# Tuning a minibinder to a YCII-related protein

The target is a YCII-related domain-containing protein from Corallococcus.

Target sequence: MSTDGTYLAVFLSNKMSPRWRAWYAMSDDERRAKDEEGFSALRAWDEKHRDVIVYEGGPLGKTKRTSPDGVADVVNELTVFVVVRAPSHEAAAKLFENHPHFTIFPCDAVDVMPLLSGLPKA

Starting minibinder: GSDDDDDLSDEERRERKRAIKAIAEMFERYLEEKSGGKLSAKEIKKFVKAFKKELKEKMPEVSDNGGPMAFAYFYLKKAMRRASPLFR

All structures and binding changes described here are computational predictions, not experimental observations.

## The binder's first and third helices

The first step makes three substitutions in the binder, E11->I, E25->K and R81->N, and predicted affinity decreases. I11 rests against target Y24 as the glutamate did. However, K25 in helix 1 loses the salt bridge to target R32, and N81 in helix 3 loses the one to target E56. Giving up both charge pairs may explain the decline. The starting design remains the incumbent, the best design so far and the basis for the next step.

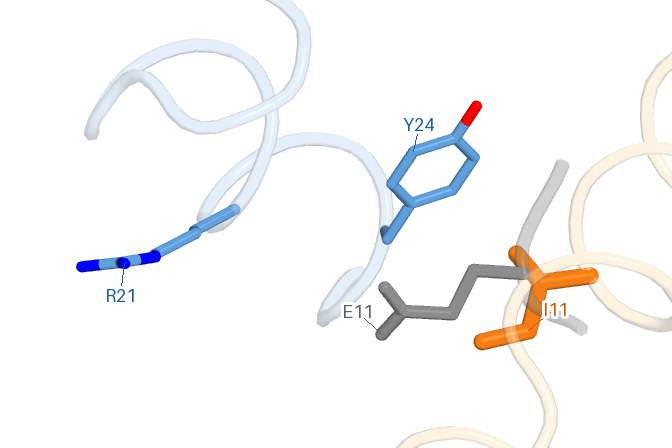
E11->I is shown near target R21 and Y24, with the old side chain gray, the new one orange and target residues blue. Dashes in these pictures mark polar contacts in a single prediction; some don't hold up in repeat predictions, and the text doesn't count them.

Y73->F and F74->H together leave predicted affinity about the same and are not kept. Without its hydroxyl, F73 cannot hydrogen bond to target D46 or the R43 backbone, but its ring still lies against target F39, L42 and R43. H74 touches target P59, though no longer G58. The ring at 73 seems to matter more than the hydroxyl.

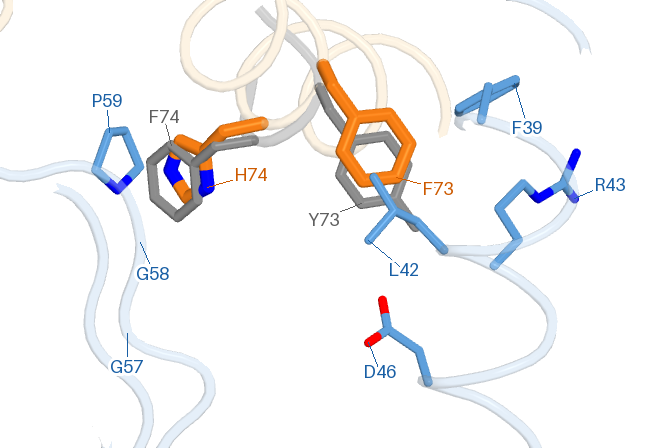
Y73->F and F74->H are shown with target F39, L42, R43, D46, G58 and P59.

With M26->N, D64->T and F74->Y, the design is expected to be a much weaker binder. N26 gains a hydrogen bond to target R43 and still touches F39, but gives up methionine's packing against D35 and E36. In the binder's loop, T64 loses a salt bridge to target K62 and contact with V75. Y74 keeps the old ring's partners. Reduced packing may contribute, though no single substitution can be blamed. The incumbent stays.

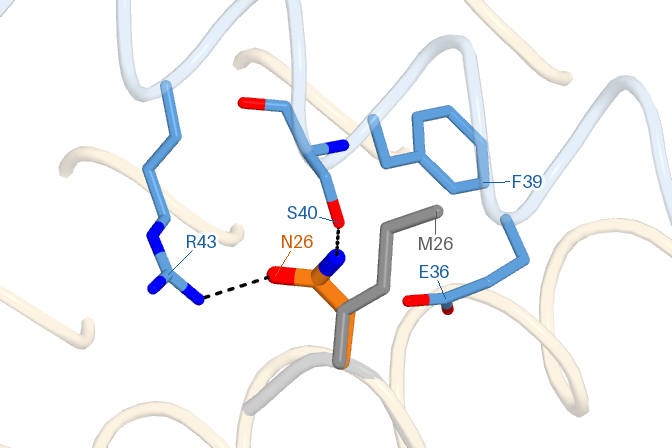
M26->N is shown near target E36, F39, S40 and R43, with the old binder overlaid on the new pose.

E15->Y with M69->L is expected to hurt considerably and is discarded. Y15 still hydrogen bonds to target W23 and adds packing on Y24 and R31, but a neutral ring cannot preserve the salt bridge to R31. L69 moves off target D35 toward W23 and F105, while staying on F39. The added packing apparently does not compensate for what is lost.

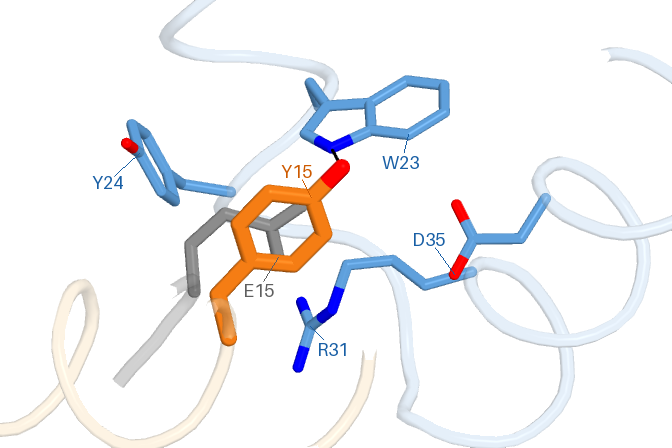
E15->Y is shown among target W23, Y24, R31 and D35.

## The loop and the surface around target F39

Next come V62->M and S63->N, and predicted affinity increases. Position 62 only grazes target L60, G61 and K62 with either side chain. N63 keeps the backbone pairing with target L60 and the hydrogen bond to the L78 backbone. It trades serine's other bond to L60 for one to the G61 backbone, and also reaches target N76. An amide can both donate and accept hydrogen bonds, which plausibly suits this exposed backbone, although the substitutions are not tested separately here. Both enter the new incumbent.

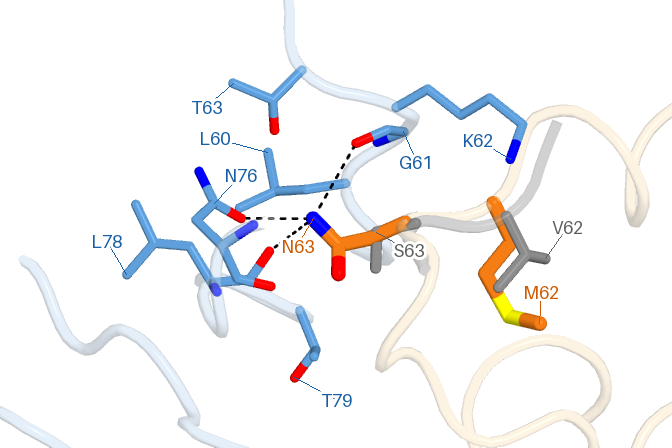
S63->N and V62->M are shown beside target L60, G61, K62, N76 and L78.

Combining I23->V with Y73->F has little effect on predicted affinity, so neither is adopted. The shorter V23 loses touch with target F39, while binder L76 and M80 gain contact with it. F73 again lacks tyrosine's hydrogen bonds and now sits against target D35, F39, L42 and F105. The packing seems able to rearrange at little cost.

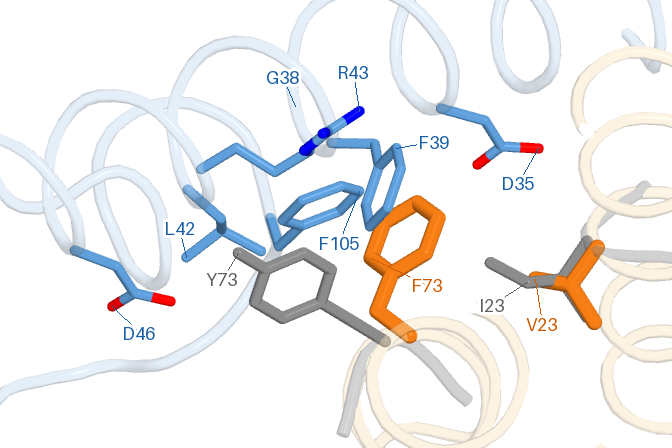
Y73->F and I23->V are shown with target D35, F39, L42, R43, D46 and F105.

R14->S and M26->Y are expected to be roughly neutral, and the incumbent stands. Position 14 has no lasting target contact before or after. Y26 leaves target D35, keeps E36 and F39, and extends to R43, hydrogen bonding to both S40 and R43. These extra bonds bring no clear net gain, perhaps because polar groups must give up water to form them.

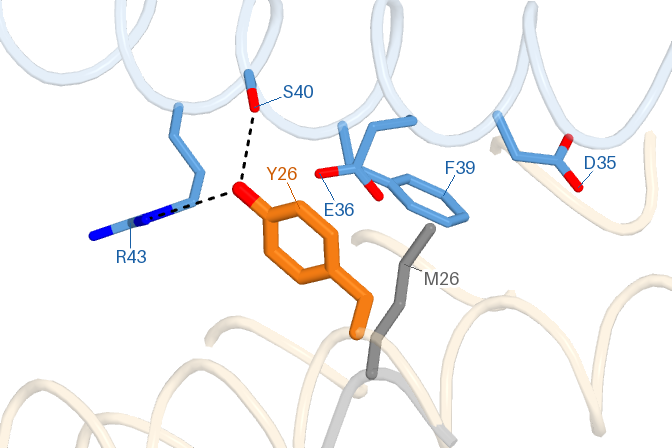
M26->Y is shown against target D35, E36, F39, S40 and R43.

## Helix 1 and the target's charged face

Pairing R18->M with M26->Y is expected to give a weaker binder and is rejected. Y26 again bonds to target S40 and R43. M18 touches target D28, losing arginine's packing on R31 and salt bridge to D35. Nearby, binder E15 loses its salt bridge to target R31, which binder E11 takes over. Since Y26 was tolerated in the previous step, this rearrangement around position 18 is the likelier cause.

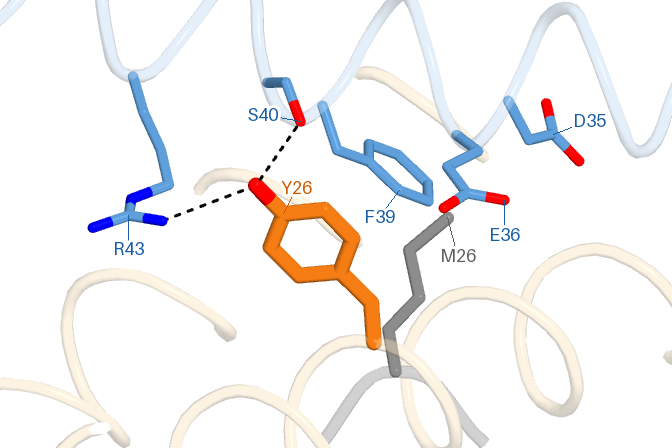
M26->Y is shown with target D35, E36, F39, S40 and R43.

Predicted affinity also decreases with E15->M and A22->W, which are dropped. M15 lies against target W20, Y24 and R31, but has neither the hydrogen bond to W23 nor the salt bridge to R31. The bulky W22 contacts target E36 and F39, whereas alanine touched R32. Binder R18 and E25 lose their salt bridges too. As with Y15, packing seems a poor replacement for the acid.

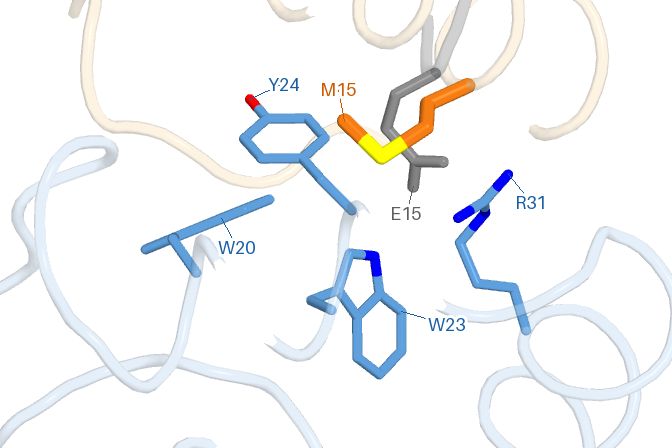
E15->M is shown among target W20, W23, Y24 and R31.

## Packing along helices 1 and 3

The trio E11->N, M69->Q and Y73->D sharply lowers predicted affinity and is set aside. N11 stays on target Y24. Q69 keeps contact with target F39 and F105 and hydrogen bonds to D35. D73 retains only target L42 from the tyrosine's packing partners, and puts a negative charge near target D46. Losing the ring while adding repulsion is a plausible main cause.

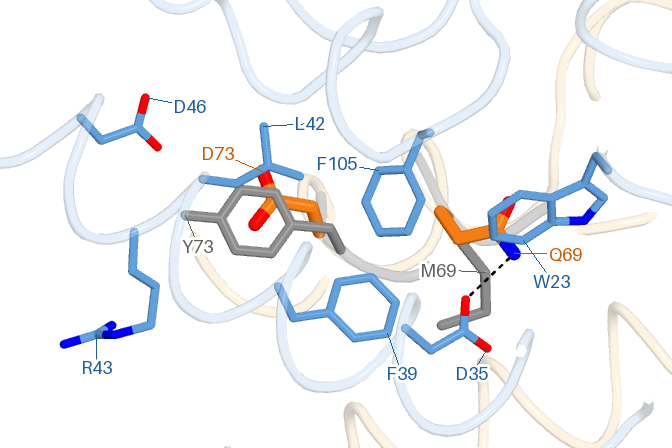
Y73->D and M69->Q are shown with target D35, F39, L42, R43, D46 and F105.

A22->V, together with the reversion M62->V, is expected to hurt greatly, so the incumbent keeps A22 and M62. V22 touches target R32 as alanine did, and position 62 remains at the fringe of the interface. Binder M26 loses contact with target D35, while binder N63 gains a hydrogen bond to target T63. These small shifts do not explain so large a drop.

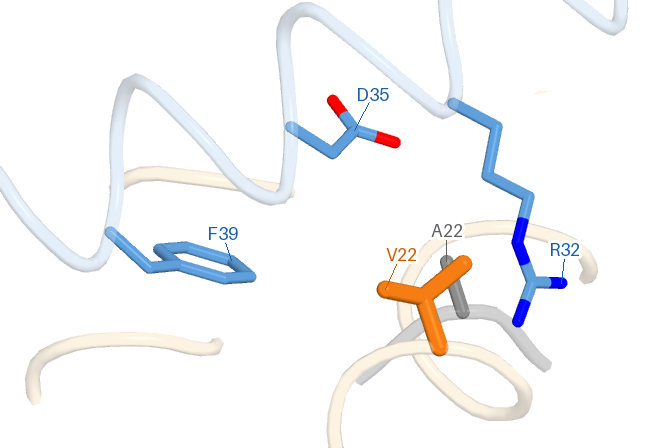
A22->V is shown near target R32, D35 and F39.

R18->K plus Y73->N is expected to make a far weaker binder and is not retained. K18 pairs with target D28 instead of D35 and stops packing on R31, while remaining near its positive charge. N73 touches target F39 and L42 but loses R43 and tyrosine's hydrogen bonds. Phenylalanine managed without those bonds, so the missing ring is the more likely problem at 73.

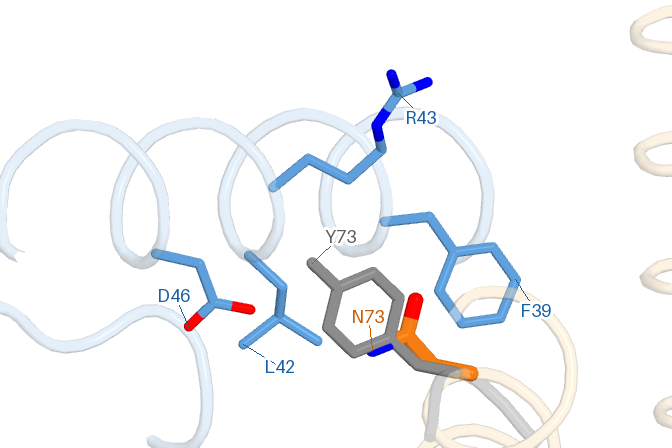
Y73->N is shown with target F39, L42, R43 and D46.

With R18->D and F74->Q, predicted affinity falls steeply and the incumbent holds. D18 forms a salt bridge with target R32 but sits near the like charge of target D28, and binder E15 again loses its pairing with target R31. Q74 still touches target G58 and P59 and adds V80, yet offers no flat ring to lay against the proline. Either substitution could be responsible.

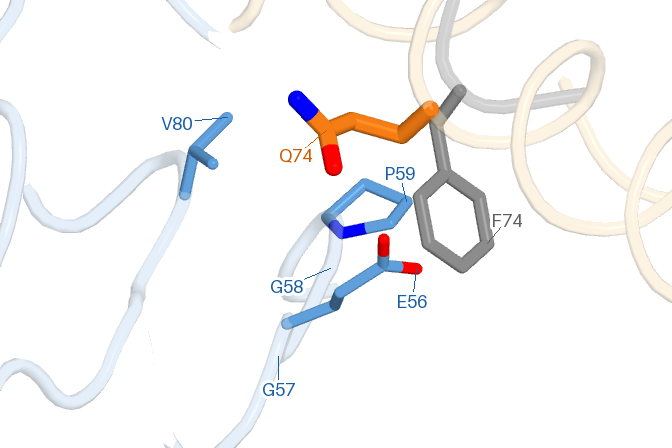
F74->Q is shown near target G58, P59 and V80.

## The loop and its flanking helices

M26->Y, D64->P and F74->H leave predicted affinity essentially unchanged and are not carried forward. Y26 makes its familiar bonds to target S40 and R43, and H74 covers target G58 and P59. P64 loses the salt bridge to target K62 but keeps contact with V75 and gains a backbone hydrogen bond to K15. That salt bridge therefore looks dispensable, at least in this combination.

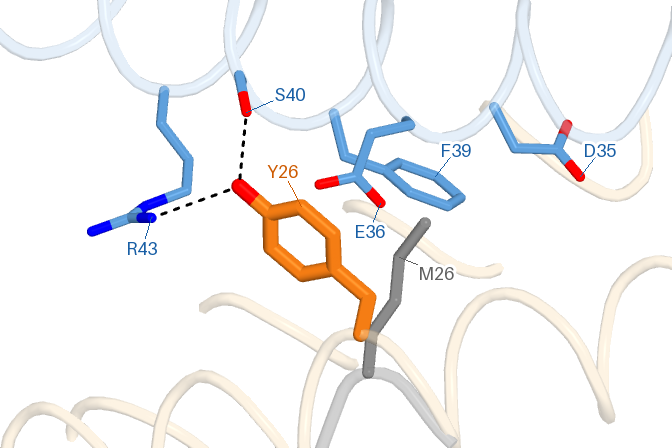
M26->Y is shown alongside target D35, E36, F39, S40 and R43.

E61->K with M62->F is expected to hurt badly and is abandoned. E61, in helix 2, paired backbone to backbone with target K62, whereas K61 makes no stable contact. F62 only brushes target K62, and binder N63 loses its bond to target N76. The charge reversal or the bulky ring may dislodge the loop, which shows how side-chain changes can cost backbone contacts.

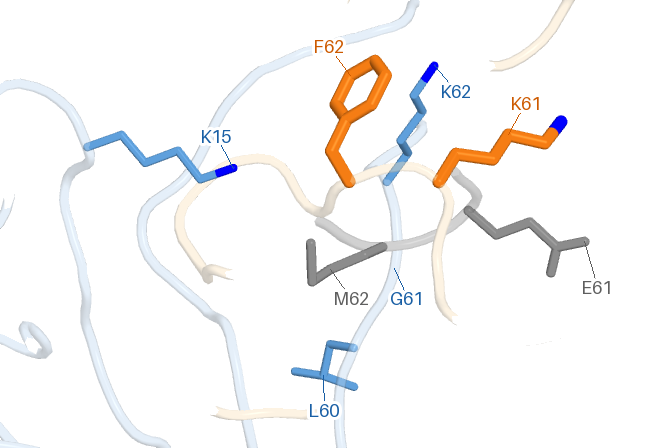
M62->F and E61->K are shown near target K15, L60, G61 and K62.

## The target helices from W23 to R43

The combination M26->Y, M69->S and Y73->F is expected to be a stronger binder. Y26 packs against target E36, F39 and R43 and hydrogen bonds to S40, including its backbone, and R43. The small S69 stays on target F39 and F105 and turns methionine's packing on D35 into a hydrogen bond. F73 preserves the ring contacts with target F39, L42 and R43.

Y26 and F73 brought no gain in earlier combinations, so S69 or the interplay of all three may be responsible. Q69 also bonded to target D35 in a much poorer design, so that bond is no guarantee. All three substitutions join the incumbent.

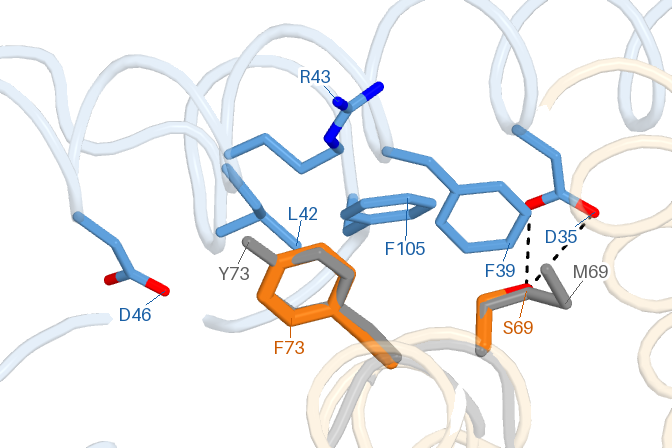
Y73->F and M69->S are shown with target D35, F39, L42, R43, D46 and F105.

E15->D and R18->L make no appreciable difference to predicted affinity and are not kept. The shorter D15 preserves the hydrogen bond to target W23, the packing on Y24 and the salt bridge to R31. L18 keeps arginine's packing on target D28 and R31, shedding both the attraction to D35 and the repulsion from R31, which may roughly cancel. Position 18 apparently need not be charged.

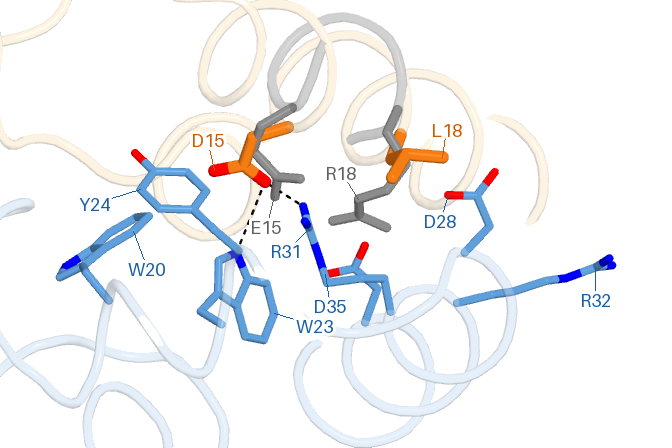
R18->L and E15->D are shown among target W23, Y24, D28, R31 and D35.

## The interface as a whole

The best design carries M26->Y, V62->M, S63->N, M69->S and Y73->F. It has a confidently modelled interface and is expected to be a stronger binder than the starting design.

Final minibinder: GSDDDDDLSDEERRERKRAIKAIAEYFERYLEEKSGGKLSAKEIKKFVKAFKKELKEKMPEMNDNGGPSAFAFFYLKKAMRRASPLFR

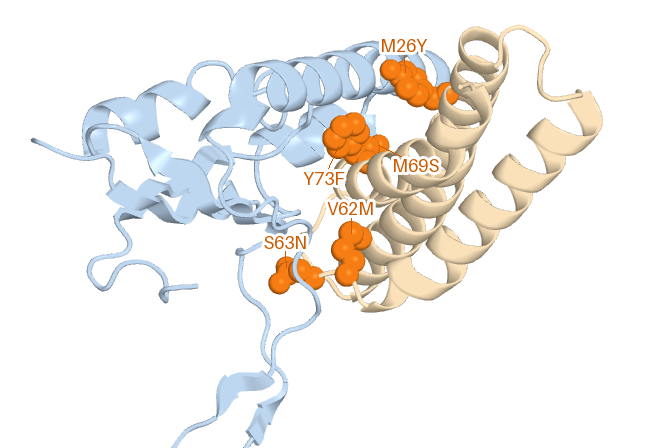
The final complex is shown with the target pale blue, the binder pale orange and the side chains that differ from the start as orange spheres.

Most substitutions were tested in groups, so the preferences are inferences. On binder helix 1, the predictions favor an acid at 15, paired with target R31 and hydrogen bonded to W23. Every variant that lost that salt bridge fared worse. They also favor a small alanine at 22, arginine or leucine packed against target R31 at 18, and a large side chain at 26 to cover target F39.

In and beside the binder's loop, the predictions favor E61, M62 and N63, with hydrogen bonds to the target backbone at L60 to K62 and L78. On helix 3, they favor an aromatic ring at 73 against target F39, L42 and R43, and phenylalanine or histidine at 74 against target P59. Serine at 69 is favored in the company of Y26 and F73. Binder K77 and R81 supply positive charge opposite target D46 and E56.

The predictions argue against small polar residues at 73, uncharged replacements at 15, extra bulk at 22, an acid at 18 beside target D28, and changes that pull the loop off the target's backbone.